# Mutating a helical minibinder against a Eubacteriales nucleotidyltransferase domain

The starting design is a three-helix minibinder of 94 residues, set against a nucleotidyltransferase domain-containing protein from Eubacteriales.

Target sequence: MMEDFISALKAFSENNSFIESVILVGSYARGTNQEDSDLDIVVITPNKAEMVANQDFVQNFGKVLSKQTEYYGACTSVRVWYENGPEVEFGIAEPSWIERPLDRGTYKVLSDGYQIILDKKHYFENLTPEPSPSCR

Starting binder: GAEELRRKIRRLSRQIVRLKRQVRAAKARRRRSGGGESREALSRRIARLLAQILRLIRQKQQYLQQRFRLLAQAFGGETEEALSLVFAQRLRDD

Folding the sequences together gives this model.
Amino acid sequence: MMEDFISALKAFSENNSFIESVILVGSYARGTNQEDSDLDIVVITPNKAEMVANQDFVQNFGKVLSKQTEYYGACTSVRVWYENGPEVEFGIAEPSWIERPLDRGTYKVLSDGYQIILDKKHYFENLTPEPSPSCR
Amino acid sequence: GAEELRRKIRRLSRQIVRLKRQVRAAKARRRRSGGGESREALSRRIARLLAQILRLIRQKQQYLQQRFRLLAQAFGGETEEALSLVFAQRLRDD
């Protein structure tokens, strides 16, 4: 389930030039996830406004039961419940979200733990904090 | 104050976890059902549970914003940073 979703997300992102980086954050990135944990994703794109306005991209990963948009300034979350998949939160942010020096919120997200799914623009190279190593 | 908000946030977090477990159980029952009205009743139950979860998530977000705004005002912090900190705290709580 999660591995299938991550593979589909990576493939979709590779085929969409406006998506520049994709990272896993939250409890799955920390390895503290439980059965009821959602998958927390951050997508870096210069086209945040367009991606937030047209949310059809979420349909590529399964049948949507419900979704909700949540606004956090530089990051906008699209929370999705899938019929036959995990609960997913897609945090959509522009490259300024990881512009150095990091604001306190971005620093906390990254220092708590993150894993790189895709990084076309090398935004996370030599970034402090560094990504967590994969377990396995 | 900020401490009362923290207690309200913890209570909402526990309620959300409890409801998410009910969604998982209802989804599992729906997969096992033979169809017809039983399957439709489970689908309606899932929809109601998700609506309730979404309302609690929005309420939790409002309390987190209030808490971080109070802390930012007390120490002269920026309001925009409060939203960024709310995002970070939610991911930590999940």

All structures and binding outcomes here are computed predictions, not assay measurements.

Helix 1 offers basic side chains to acidic target loops. Helix 2 lays L50, I53, L54 and I57 around target W81. Helix 3 places F87 and L91 against hydrophobic target residues, while its E81, R90 and R92 form salt bridges with target R104, E89 and D112, respectively.

## Step 1: L85Y + D94H

Binder L85 rests on target R104 and K108, and binder D94 sits near the target's acidic D38, D40 and E89. If you make L85Y + D94H, predicted binding goes down.

H94 hydrogen-bonds to target D38 and D40, but Y85 loses target R104, and the binder's L91 backbone lets go of target R30. These losses may outweigh the relief of charge repulsion.

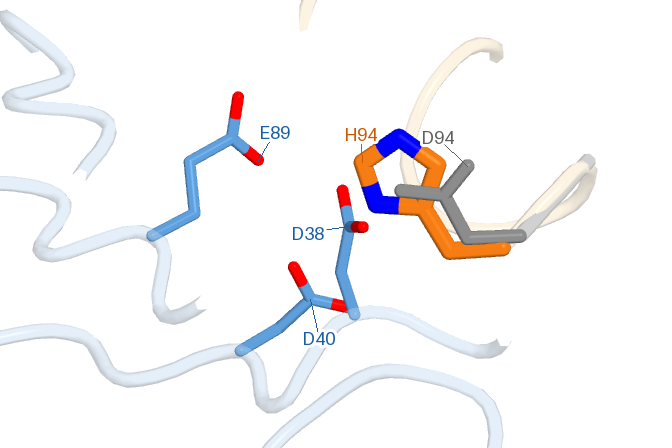
D94H, with the old side chain gray, the new one orange, and target D38, D40 and E89 blue. Here and below, any dashes link polar atoms that lie close in one sampled model; only those that persist from model to model count as bonds in the text.

## Step 2: R24K + S84K

Binder R24 lies against target E35 and D36, and S84 hydrogen-bonds to target D103. With R24K + S84K, the binder is predicted to grip worse.

K24 pairs with target E35, and K84 with target D103 while touching A74. Salt bridges made by flexible lysines may not repay the loss of arginine packing and a compact serine bond.

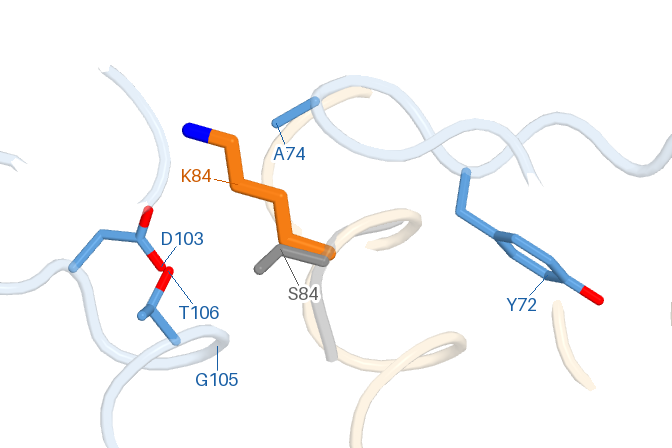
S84K with target A74, D103 and G105.

## Step 3: Q61N

Binder Q61 hydrogen-bonds to the backbone of target Y71 and touches Y72. The modelled interaction of the Q61N variant gains strength, and it becomes the running best.

N61 bonds directly to target Y72, and binder R24 gains a salt bridge with target E35. The shorter amide seems to suit the distance to the tyrosine in this pose.

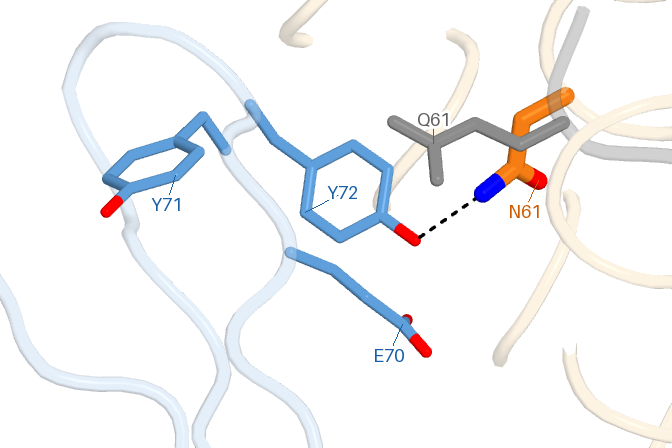
Q61N with target E70, Y71 and Y72.

## Step 4: A88Y + D94N

Binder A88 touches target G105, while D94 bonds through its backbone to target S27, near D38 and D40. With A88Y + D94N, the binder is expected to bind about as tightly, and the pair is not kept.

Y88 reaches target K108, V109 and D112, and N94 hydrogen-bonds to target S37 and D38. The contacts do not explain why these additions bring no gain.

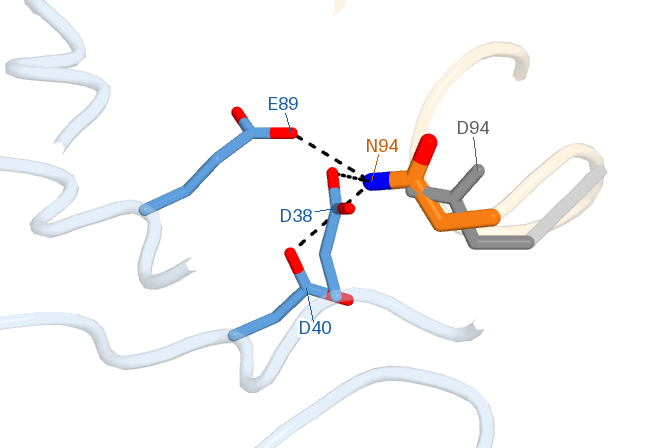
D94N with target D38, D40 and E89.

## Step 5: L85V + R90H

Binder L85 touches target R104. Binder R90 forms salt bridges with target E70 and E89 and hydrogen-bonds to Y72. With L85V + R90H, the predicted hold loosens sharply.

V85 still touches target R104. H90 hydrogen-bonds to target R79 and E89, but both salt bridges vanish. A short, mostly neutral histidine probably cannot replace arginine between these acids, though the valine may contribute.

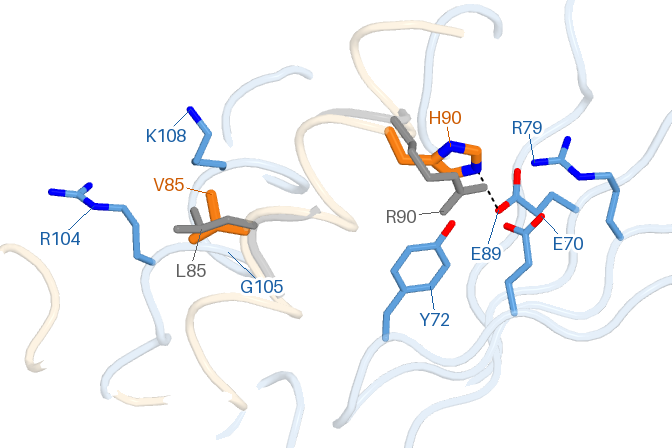
R90H and L85V with target E70, Y72, E89 and R104.

## Step 6: R31T + D94Y

Binder R31 grazes target N84, and D94 remains beside target S27, D38 and D40. Summary for R31T + D94Y: a neutral change in predicted binding, not carried forward.

T31 has no lasting contact, and Y94 only brushes target T32, S37 and D38. Both positions appear to contribute little.

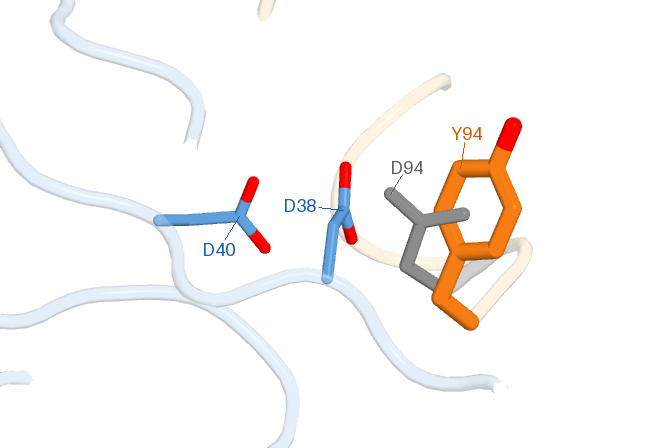
D94Y with target D38 and D40.

## Step 7: K27R + F87W

Binder K27 bonds to the target backbone at Y82 and G85, and F87 nestles among target V42, Y72, C75 and V109. If you make K27R + F87W, computed binding goes down.

R27 keeps the same bonds. W87 adds contact with target W97 and a hydrogen bond to E89, but binder R90 no longer lies against target Y72. The larger ring may disturb its neighbour.

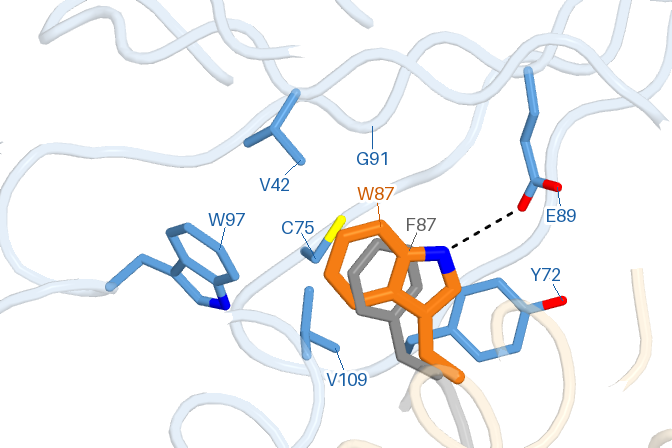
F87W with target V42, Y72, E89 and W97.

## Step 8: A88E

Binder A88 sits against target G105. With A88E, the binder is predicted to grip worse.

E88 reaches target K108 and V109 but brings its negative charge near target D112. Repulsion is a likelier cause than size, since the bulkier tyrosine is tolerated in step 4.

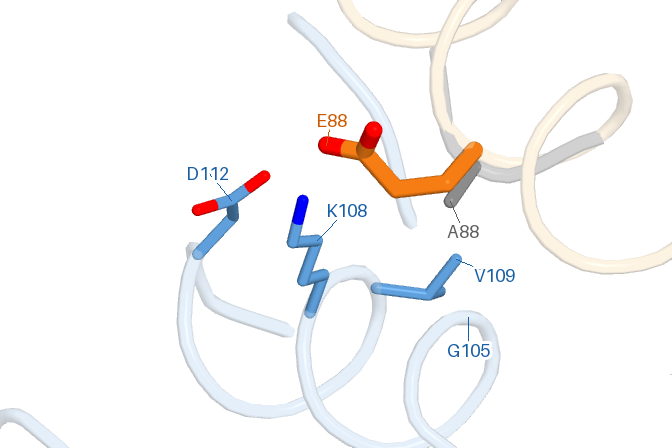
A88E with target G105, K108, V109 and D112.

## Step 9: F68H + E80D

Neither F68 nor E80 of the binder touches the target consistently. The modelled interaction of the F68H + E80D variant gains strength over the running best, and both mutations join Q61N.

H68 and D80 also lack stable partners, so the contacts leave this gain unexplained.

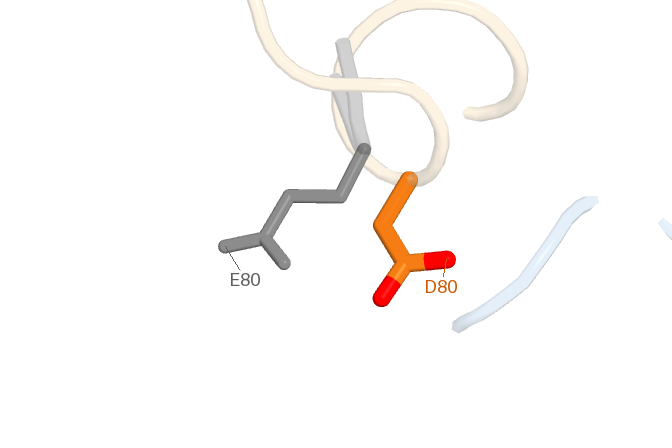
E80D, with no target residue close enough to draw.

## Step 10: V17Y + S84W

Binder V17 skims target D36, and S84 hydrogen-bonds to target D103. With V17Y + S84W, the binder is expected to bind much less tightly.

Y17 settles on target D36 and W84 on target G105, but the D103 bond disappears. Binder N61 and L85 also lose packing against target Y72 and K108, respectively. One or both large rings may push the binder out of place.

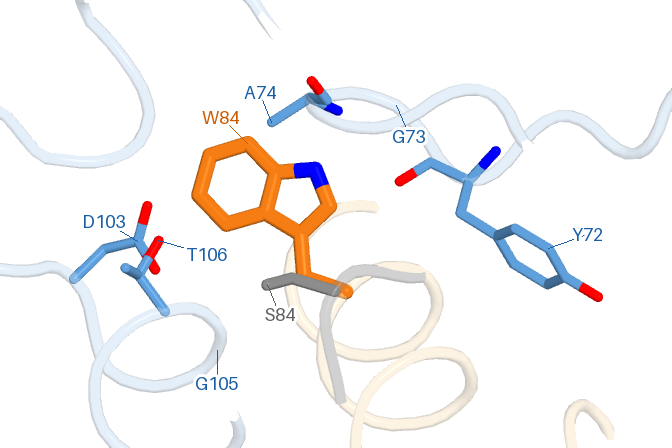
S84W with target D103, G105 and T106.

## Step 11: E81Y

Binder E81 lies along target R104 and forms a salt bridge with it. With E81Y, the predicted hold loosens.

Y81 makes only glancing contact with target D103 and R104. Losing the charge pair is the likely cost, as the ring finds little packing in exchange.

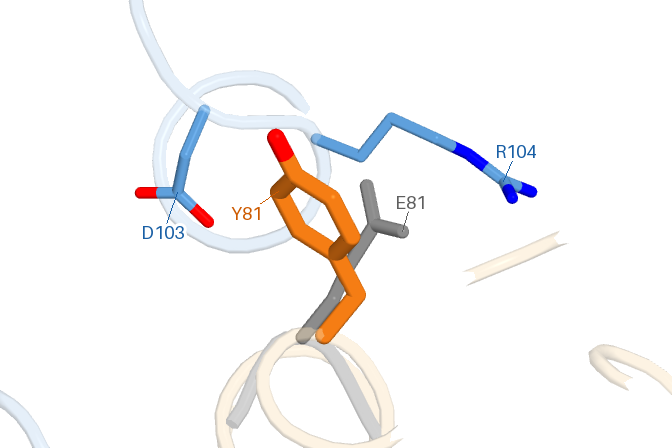
E81Y with target D103 and R104.

## Step 12: K27N + F87L

Binder K27 bonds to the backbone of target Y82 and G85, while F87 occupies its hydrophobic pocket. Summary for K27N + F87L: a large predicted setback.

N27 bonds to the backbone of target E83 instead. L87 keeps target Y72 and C75 but falls short of V42 and V109. An underfilled pocket is a plausible cause, although the lost lysine bonds may matter too.

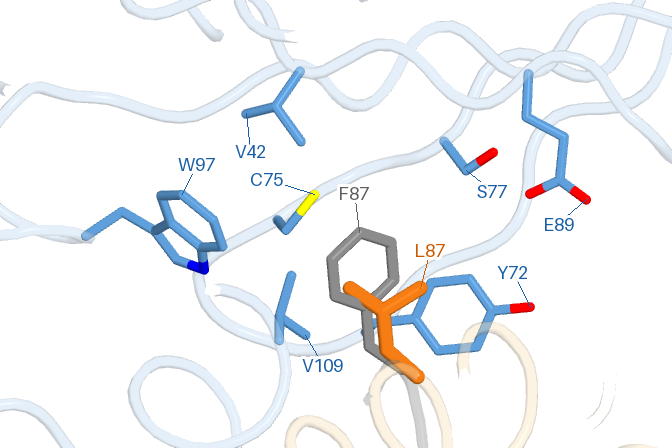
F87L with target V42, Y72, C75 and V109.

## Step 13: L83Q + F87W

Binder L83 and F87 both lean on target Y72, with F87 extending into the pocket. If you make L83Q + F87W, predicted binding goes down.

Q83 stays on target Y72, and W87 again adds target W97 and E89. Both tryptophan variants lose ground, suggesting that phenylalanine fits better, but neither tests the ring alone.

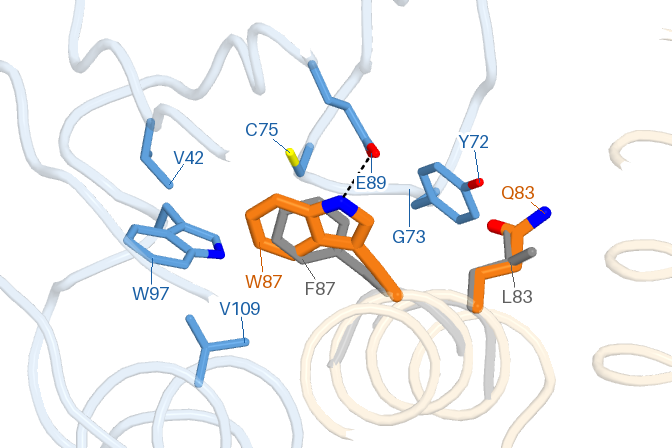
F87W and L83Q with target Y72, E89 and W97.

## Step 14: R24A + R92K

Binder R24 pairs with target E35. Binder R92 pairs with target D112 and bonds through its backbone to target R30. With R24A + R92K, the modelled grip is worse.

A24 loses steady contact, and K92 merely rests against target D112. The loss of either salt bridge could account for the decline, and keeping a positive charge does not preserve the pairing here.

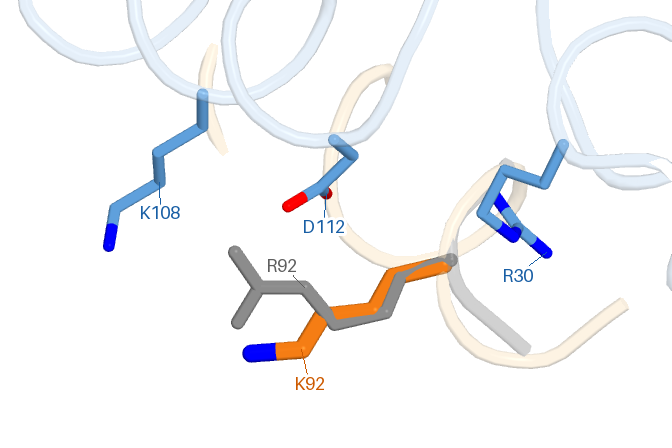
R92K with target R30, K108 and D112.

## Step 15: R92A + D94N

Binder R92 engages target D112 and R30, while D94 faces target D38 and D40. The predicted interaction of the R92A + D94N variant loses much strength against the running best.

N94 hydrogen-bonds to both nearby acids, but A92 hardly reaches the target. Because D94N is tolerated in step 4, the missing arginine is the stronger suspect.

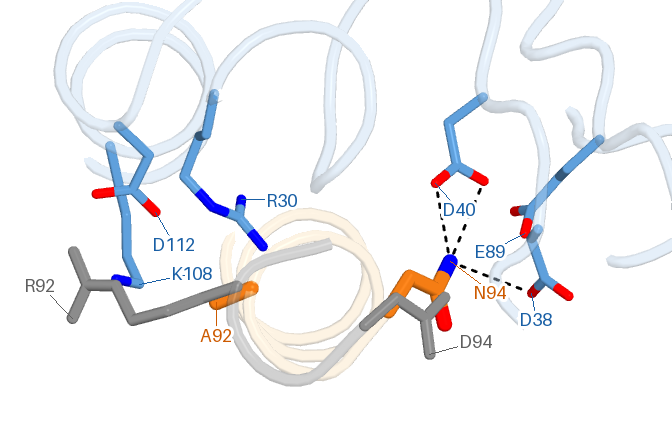
D94N and R92A with target R30, D38, D40 and D112.

## Step 16: E81Y + S84T

Binder E81 pairs with target R104, and S84 bonds to target D103. With E81Y + S84T, the binder is expected to bind far less tightly.

Y81 loses the salt bridge. T84 keeps its hydrogen bond, yet binder A88 leaves target G105. The drop exceeds that of E81Y alone, suggesting that threonine's extra methyl group fits poorly, at least alongside the tyrosine.

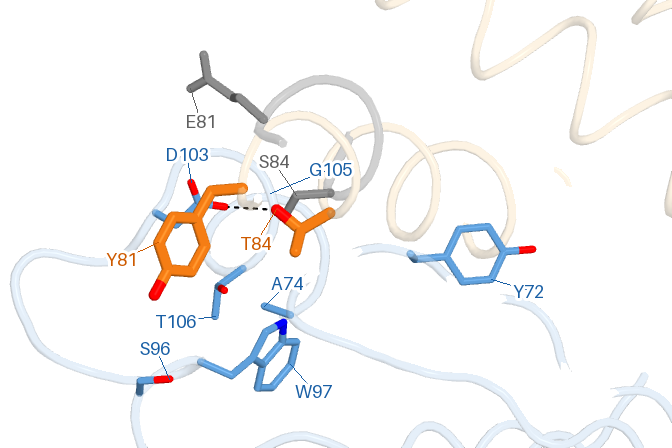
S84T and E81Y with target D103, G105 and T106.

## Step 17: R31T

Binder R31 has only a faint contact with target N84. With R31T, the predicted hold is essentially unchanged, and the running best stays.

T31 finds no regular partner. As in step 6, the position seems peripheral.

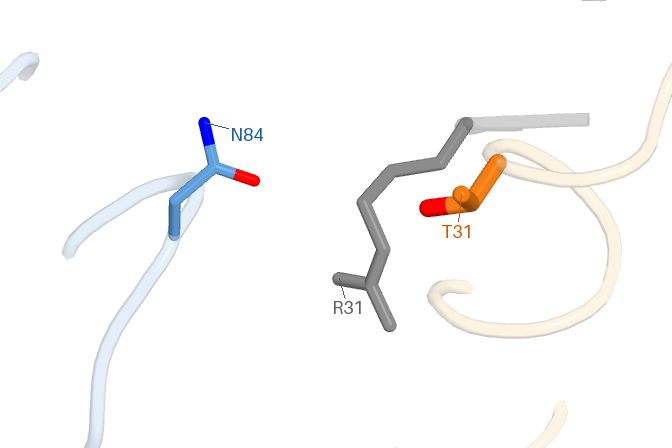
R31T with target N84.

## Step 18: N61Q + H68K

Binder N61 touches and hydrogen-bonds to target Y72, while H68 has no stable contact. Summary for N61Q + H68K: a large predicted improvement, and the new running best.

The pose shifts. Q61 now hydrogen-bonds to target S66 and Q68 and lies against W81. K68 takes over the contact with target Y72 and bonds to the Y71 backbone. Binder K20 leaves target E87 and the like-charged R79 for the backbone of Y82 and G85.

Q61 restores the starting residue, so its value appears to depend on context. Lysine may favor a placement in which the longer amide is useful, but neither mutation is isolated here.

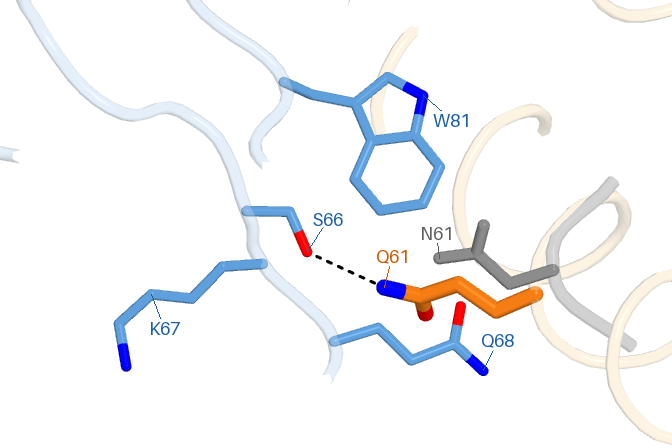
N61Q, with the old binder laid onto the new pose, beside target S66, K67, Q68 and W81.

## Step 19: K20I

Binder K20 bonds to the backbone of target Y82 and G85. If you make K20I, predicted binding stays about level, and the mutation is not kept.

I20 only brushes target Y82 and E83, while binder R18 gains a salt bridge with target E35. Helix 1 may compensate through its other basic residues.

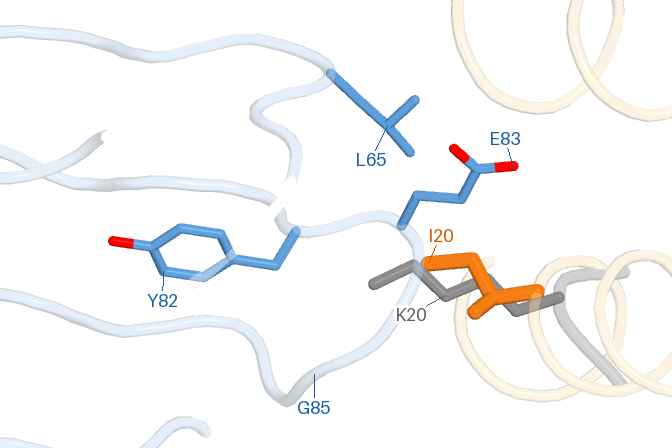
K20I with target L65, Y82, E83 and G85.

## The resulting design: F68K + E80D

The overall best comes from step 18. With position 61 back to glutamine, it differs from the start only by F68K + E80D. It is predicted to bind far better, with a confidently modelled interface.

Final binder: GAEELRRKIRRLSRQIVRLKRQVRAAKARRRRSGGGESREALSRRIARLLAQILRLIRQKQQYLQQRKRLLAQAFGGETDEALSLVFAQRLRDD

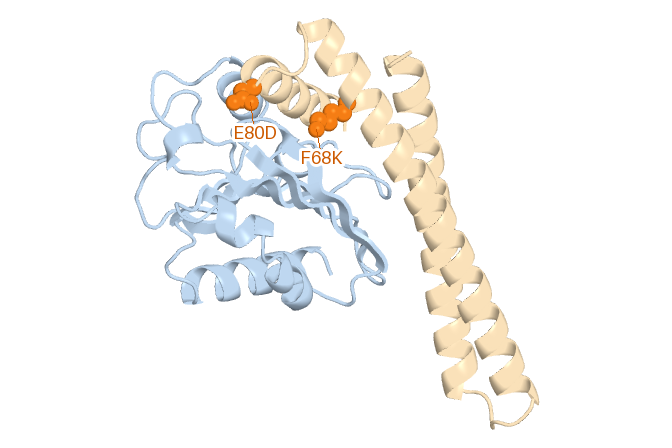
The final complex, with the target pale blue, the binder pale orange, and side chains that differ from the start as orange spheres.

## What this target wants from a binder

The predictions favor a hydrophobic centre on helix 3. Binder F87 fills the pocket of target V42, Y72, C75 and V109, with L91 on target V25 and V109 and with L83 and V86 on target Y72. Around it, they favor arginine at binder 90 for target E70 and E89, arginine at 92 for target D112, and a small serine at 84 for target D103. Much of this evidence comes from paired mutations.

On helix 2, the favored pose puts binder L54, I57 and L64 over the patch around target L65 and W81. It combines glutamine at 61, facing target S66 and Q68, with lysine at 68, facing target Y71 and Y72. Helix 1 supplies basic residues to target E35, D36 and E83, while binder positions 20, 31 and 94 appear more tolerant.

The predictions argue against resizing binder F87, enlarging S84, replacing R90 or R92, or placing an acid at 88. Glutamate also beats tyrosine at binder 81 in the earlier pose, although its salt bridge is absent from the final interface. Extra contacts alone do not reliably improve predicted binding, so each needs weighing against what it displaces.